Nanobody binding to a DUF4089 domain-containing protein

A lysine near the end of a helix, just ahead of a proline-rich tail, is the landmark of this site on a DUF4089 domain-containing protein from Hyphomicrobiales. The binder is a nanobody (VHH). All structures and binding effects described here are predicted rather than measured.

Target sequence: MTGPDNPLAPPQAPDPAEAARQIAVTAATLTELAQQAGLEIVARLLNLVRIEAEIKLSEVKFRPPVDSSPHNKS

Starting binder: QVQLQESGGGSVQPGGSLTLSCAASGYTDGIFLDGWFRQAPGKENEGVAAILIKYGHLTYADSVKGRFTISRDNAKDTVYLRMNSLKPEDTAIYYCASDDIKVTRGYGWDYWGQGTQVTVSS

In silico complex, binder last:
Amino acid sequence: MTGPDNPLAPPQAPDPAEAARQIAVTAATLTELAQQAGLEIVARLLNLVRIEAEIKLSEVKFRPPVDSSPHNKS
Amino acid sequence: QVQLQESGGGSVQPGGSLTLSCAASGYTDGIFLDGWFRQAPGKENEGVAAILIKYGHLTYADSVKGRFTISRDNAKDTVYLRMNSLKPEDTAIYYCASDDIKVTRGYGWDYWGQGTQVTVSS
Repeated sequence: MTGPDNPLAPPQAPDPAEAARQIAVTAATLTELAQQAGLEIVARLLNLVRIEAEIKLSEVKFRPPVDSSPHNKS
Repeated sequence: QVQLQESGGGSVQPGGSLTLSCAASGYTDGIFLDGWFRQAPGKENEGVAAILIKYGHLTYADSVKGRFTISRDNAKDTVYLRMNSLKPEDTAIYYCASDDIKVTRGYGWDYWGQGTQVTVSS
């Protein structure tokens, strides 16, 4: 049992927003590591991954679930 | 924190145009997604358009594609929604909202304006 989810393996169809967030954060960290190590091409590729993940996160966050809105609760 | 104020609402005949503005302040060191939502009486709130500020990526609801345009003036921290070819079904209170996609858990949308009314009467 090593995943963030329950022990039933493999139940990991992660929520797309959570997956995109995790990928963006991890890619940002790896980009900094690559830059510090002088791995410029690797850093550029990792930064492209981060950008795409952030864009996908924004798309998922914009597509509201049916009946979901913080402001619409009454 | 982030404060949002809508303006530009009003009444217009079908086929008319309006431009809404959302003046913002208090942005932090985040990656902000700014959006427009709307709620008609008796209906659920729905997303209309959004802009991911850092990259300029735009997203629209299918019902408004080709008629509405979101844009942003970064010097003024102001987001616009230009609405053309307005229809009676576009009648709603329009809200701007903002979300820091990197900091919030879940889907966020923690910051909202008070709303501005758009009425399209036939």

Numbering is sequential along each chain, with no antibody scheme applied. Each design is built on and compared with the parent sequence, the best one up to that point.

L33F enlarges a CDR1 leucine whose contacts are unknown, since the starting binder has no reliable pose. If it is applied, binding is predicted to go down. The pose stays uncertain, so no contact explains the loss.

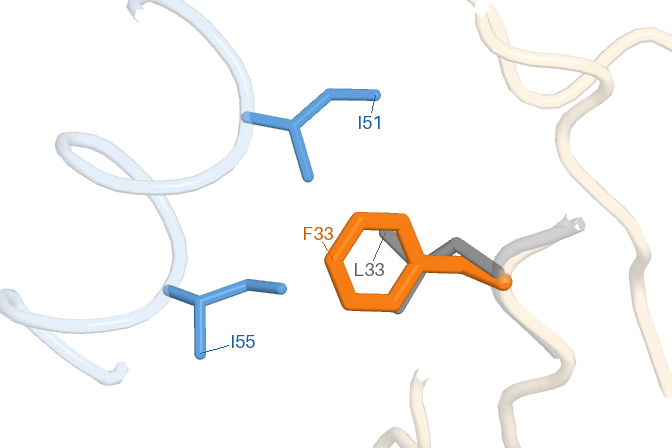
L33F near target Ile51 and Ile55, the old binder overlaid on the new pose, with the old side chain gray, the new orange and target residues blue. Throughout, dashed lines are the polar contacts of just the one model drawn; the discussion ignores those that don't recur across predictions.

T104S removes a methyl group from a CDR3 threonine, also without known contacts. Introducing it increases predicted affinity. The binder now has a defined pose, with Ser104 hydrogen bonding to target Lys61, perhaps because an unbranched side chain places its hydroxyl more easily. This design becomes the parent sequence.

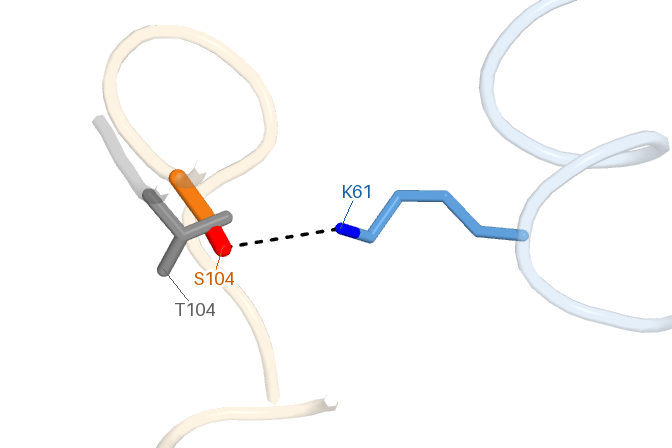
T104S with target Lys61.

L33Y, L52F and G108K come together. Binder Leu33 rests on target Ser58, Leu52 on target Ile55 and Ser58, and the Gly108 backbone bonds to target Lys61. Swapping them in is expected to leave a much weaker binder. The pose becomes unreliable. Rings may crowd the helix, or the new lysine may repel Lys61, but the effects cannot be separated.

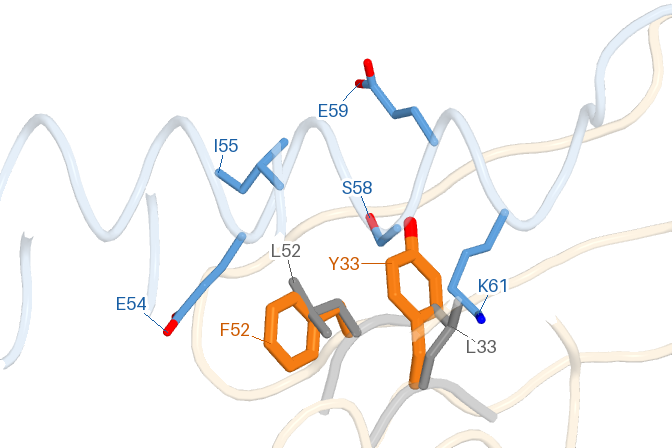
L33Y and L52F overlaid on the earlier pose, with target Ile55, Ser58 and Lys61.

Y107M replaces a CDR3 tyrosine that hydrogen bonds to target Asp15 and nestles among Ala17, Val60, Pro64 and Pro65. The predicted effect on binding is strongly unfavorable. No dependable pose remains, suggesting that a flexible hydrophobic chain cannot stand in for the ring and its hydroxyl.

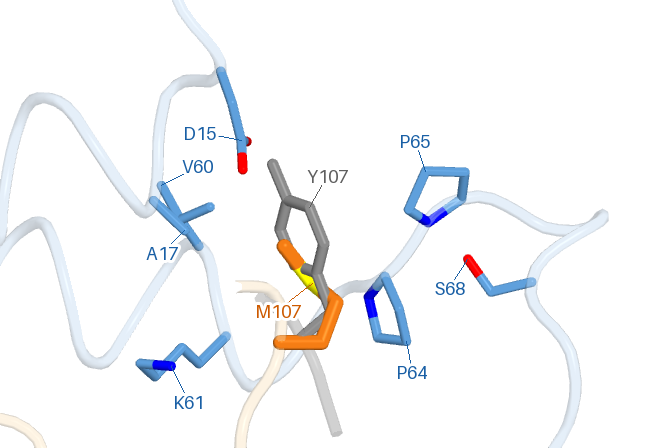
Y107M with target Asp15, Ala17, Val60, Pro64 and Pro65.

L52Y alters only the CDR2 leucine lying against target Ile55 and Ser58. The binder bearing it is predicted to stick less well than the parent sequence. Its placement is uncertain, and an aromatic ring may be too bulky here.

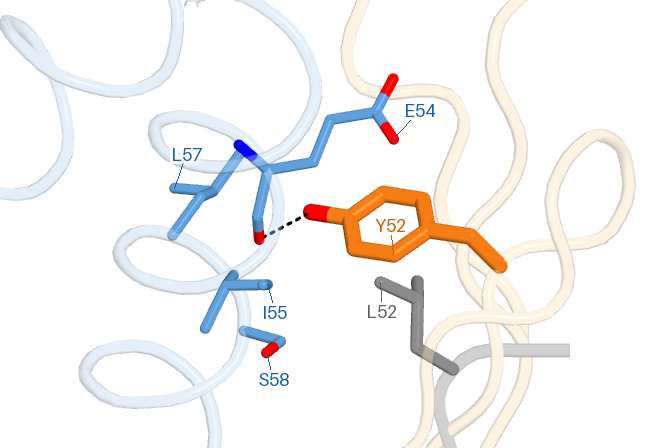
L52Y with target Ile55 and Ser58.

L33Y, D99G and S104V change the binder's leucine on target Ser58, along with the aspartate and serine that form a salt bridge and a hydrogen bond with target Lys61. If they are applied, modelled binding falls sharply. The pose is lost, plausibly because neither glycine nor valine offers Lys61 a polar side chain, though Tyr33 may contribute.

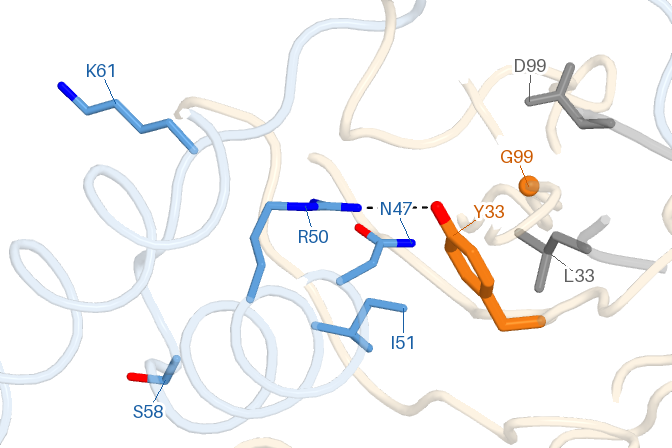
L33Y and D99G with target Ile51, Ser58 and Lys61.

D99P, G106E and Y107F alter CDR3, where Asp99 and the Gly106 backbone hold target Lys61 and Tyr107 bonds to target Asp15. Introducing them greatly decreases predicted affinity. The model finds no settled pose. A salt bridge partner, a hydroxyl and some loop flexibility all go at once, so no single replacement takes the blame.

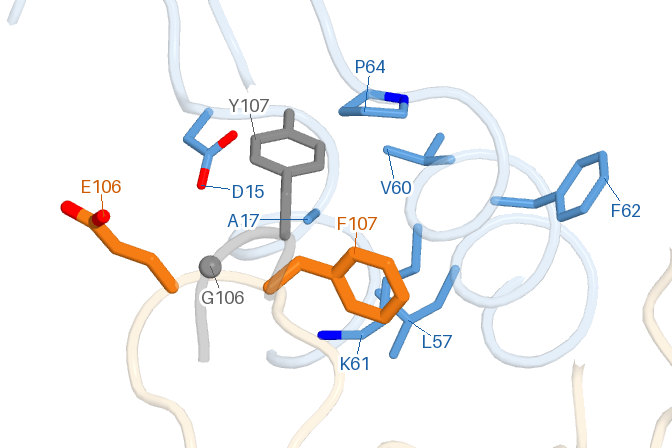
Y107F and G106E overlaid on the earlier pose, with target Asp15, Val60, Lys61 and Pro64.

Y107D puts a short acid in place of the tyrosine between target Asp15 and Pro64. Swapping it in is expected to leave a weaker binder. Asp107 makes no lasting contact, and binder Tyr60 loses its backbone bond to target Arg63. Aspartate probably cannot fill the space the ring occupied.

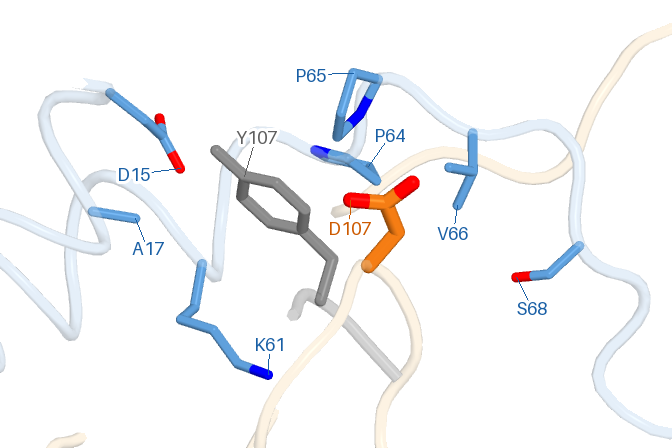
Y107D with target Asp15, Ala17, Pro64 and Pro65.

I31L, D34E and G108W are made together. Binder Ile31 lies against target Glu54, Asp34 has no persistent contact, and the Gly108 backbone bonds to target Lys61. The computed effect on binding is favorable. Leu31 keeps the Glu54 contact, Glu34 remains unengaged, and Trp108 spreads over the target's tail from His71 to Ser74. Binder Ile101 also gains target Ser58. The added tail contact is a plausible cause, though this design does not isolate it. All three enter the parent sequence.

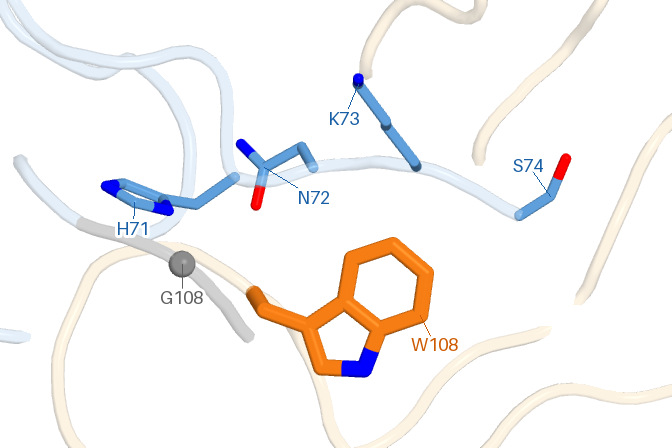
G108W with target His71, Asn72, Lys73 and Ser74.

Y107R replaces the tyrosine that bonds to target Asp15 and now also to the Ala17 backbone. The binder bearing it is predicted to stick less well than the parent sequence. The pose shifts, leaving Arg107 only a backbone bond to target Lys61. Binder Lys54 gains a salt bridge with target Glu54, but binder Ser104 and Arg105 release target Lys61 and Glu18. A charge complementary to Asp15 apparently cannot replace the ring's fit.

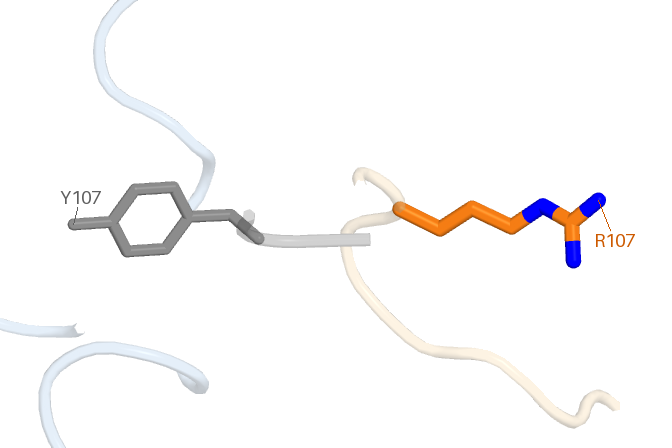
Y107R, with the old binder overlaid on the new pose and no target residue close enough to draw.

L31F, T59S and Y107K change binder residues that touch target Glu54, Phe62 and the Asp15 pocket, respectively. If they are applied, predicted binding drops steeply. No reliable pose emerges. Losing Tyr107 could be enough, although the other replacements are not tested alone.

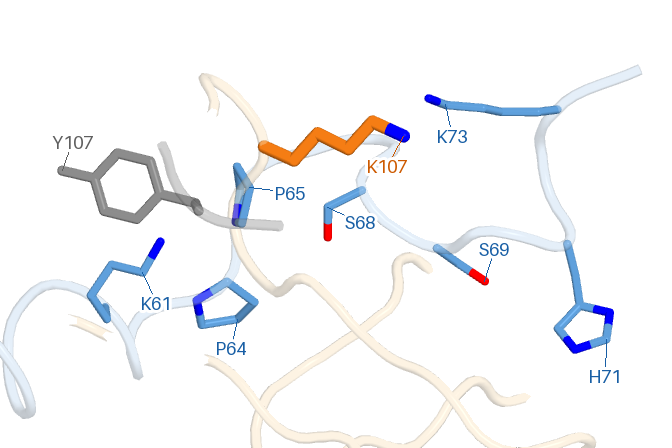
Y107K with target Lys61, Pro64 and Pro65.

L52F, K54G and Y107L replace the binder's leucine on target Ile55 and Ser58, a lysine near the like-charged target Arg50, and the pocket tyrosine. Introducing them lowers computed affinity by a wide margin. The pose is undefined, and any relief of charge repulsion is probably outweighed by changing two positions that already resisted replacement.

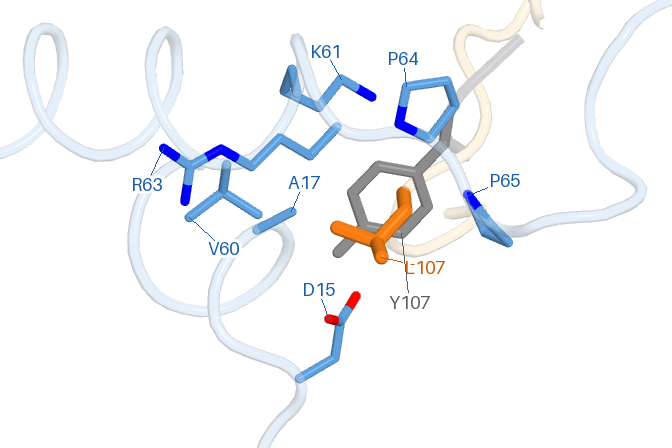
Y107L with target Asp15, Ala17, Val60, Pro64 and Pro65.

W108G returns the tryptophan covering target His71 to Ser74 to glycine. Swapping it in is expected to leave a far weaker binder. Gly108 only grazes target Lys61, and binder Tyr107 loses its bonds to target Asp15 and Ala17. With Leu31 and Glu34 still present, this shows that the tryptophan matters in this parent sequence, perhaps both covering the tail and bracing its neighbor.

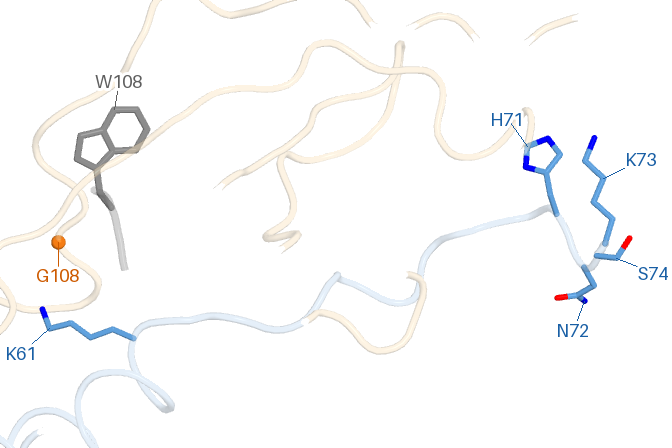
W108G with target Lys61 and His71 to Ser74.

Y55R replaces a CDR2 tyrosine that hydrogen bonds to target Arg50 and Glu54 and leans on Ile51 and Ile55. The predicted effect is strongly unfavorable. Arg55 retains only Ile51, and binder Leu31 and His57 lose target Glu54 and Glu59. Arginine likely covers the isoleucines poorly while bringing positive charge near Arg50.

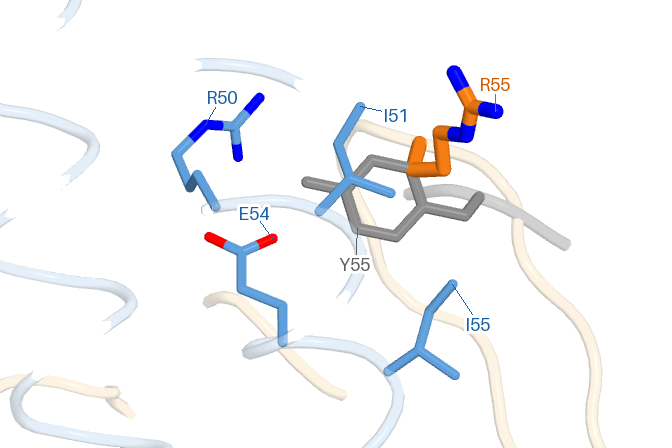
Y55R with target Arg50, Ile51, Glu54 and Ile55.

G106F adds a ring to the CDR3 glycine whose backbone bonds to target Lys61. The binder bearing it is predicted to stick far less well than the parent sequence. Phe106 keeps that bond and meets target Glu18, but binder Arg105 loses its salt bridge to Glu18 and Tyr107 its bond to target Ala17. The bulk appears to displace neighboring loop residues.

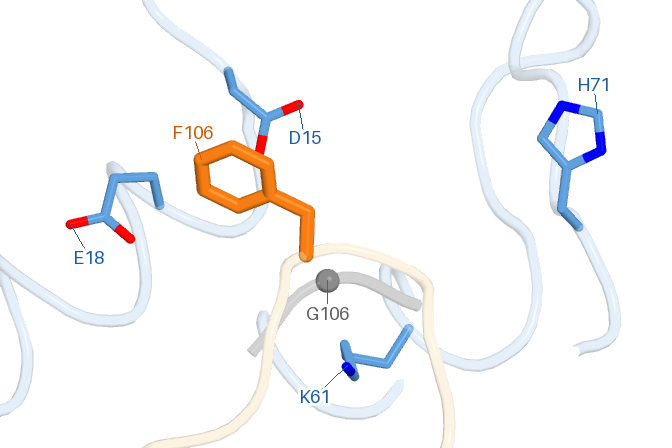
G106F with target Asp15, Glu18 and Lys61.

H57N, T59Q and S104E are combined. Binder His57 touches target Ile55 and bonds to Glu59, Thr59 rests on target Phe62, and Ser104 bonds to target Lys61. If they are applied, modelled binding goes down substantially. Gln59 keeps Phe62 and adds target Glu59 and a bond to the Ser58 backbone, but Asn57 merely brushes Ile55, and Glu104 lies against target Arg21 instead of Lys61. The lost hydrogen bonds may outweigh the gains, though their shares are unknown.

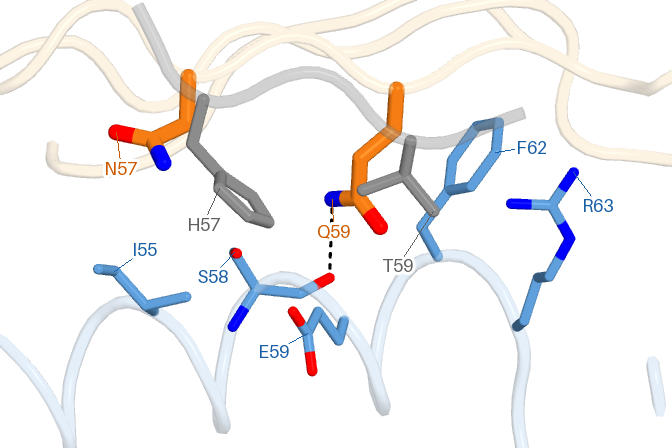
T59Q and H57N with target Ile55, Ser58, Glu59 and Phe62.

K102L replaces a CDR3 lysine in glancing contact with target Arg21 and Glu54. Introducing it increases predicted affinity. Leu102 lightly touches those residues plus target Ala24, Val25 and Leu57, and binder Trp108 gains a backbone bond to target Lys61. Leucine probably suits this partly hydrophobic patch and removes a positive charge near Arg21. The replacement is kept.

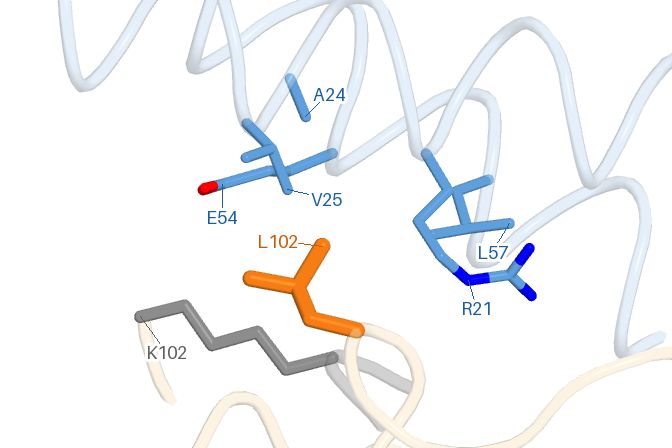
K102L with target Arg21, Ala24, Val25, Glu54 and Leu57.

The best design carries I31L, D34E, K102L, S104 in place of Thr104, and G108W. It has a confidently modelled interface and is predicted to bind far better than the start.

Final binder: QVQLQESGGGSVQPGGSLTLSCAASGYTDGLFLEGWFRQAPGKENEGVAAILIKYGHLTYADSVKGRFTISRDNAKDTVYLRMNSLKPEDTAIYYCASDDILVSRGYWWDYWGQGTQVTVSS

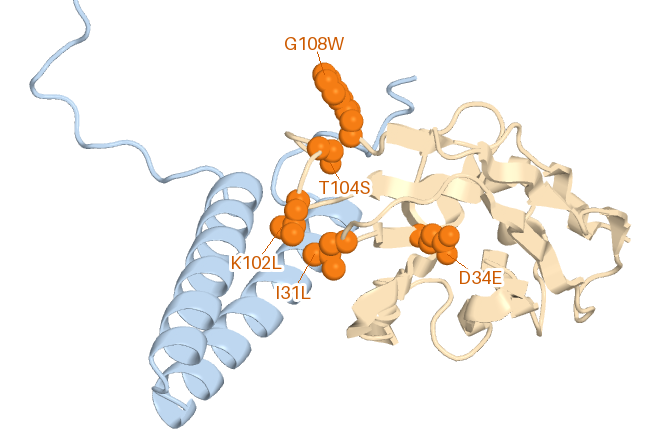
The whole final complex, target pale blue and binder pale orange, with side chains that differ from the start as orange spheres.

The predictions favor a binder that surrounds target Lys61 with polar partners: an acid at binder position 99, serine at 104 and the backbone of Gly106. They favor tyrosine at 107 for the pocket between target Asp15 and Pro64, tryptophan at 108 for the tail, and leucine at 102 near target Val25 and Leu57. Along the target helix from Ile51 to Glu59, they favor the binder's Tyr55 and compact leucines at 33 and 52, with His57 bonding to target Glu59. They argue against aromatic rings at binder positions 33, 52 and 106, arginine at 55, returning 108 to glycine, and trading Tyr107 for a charged or aliphatic side chain.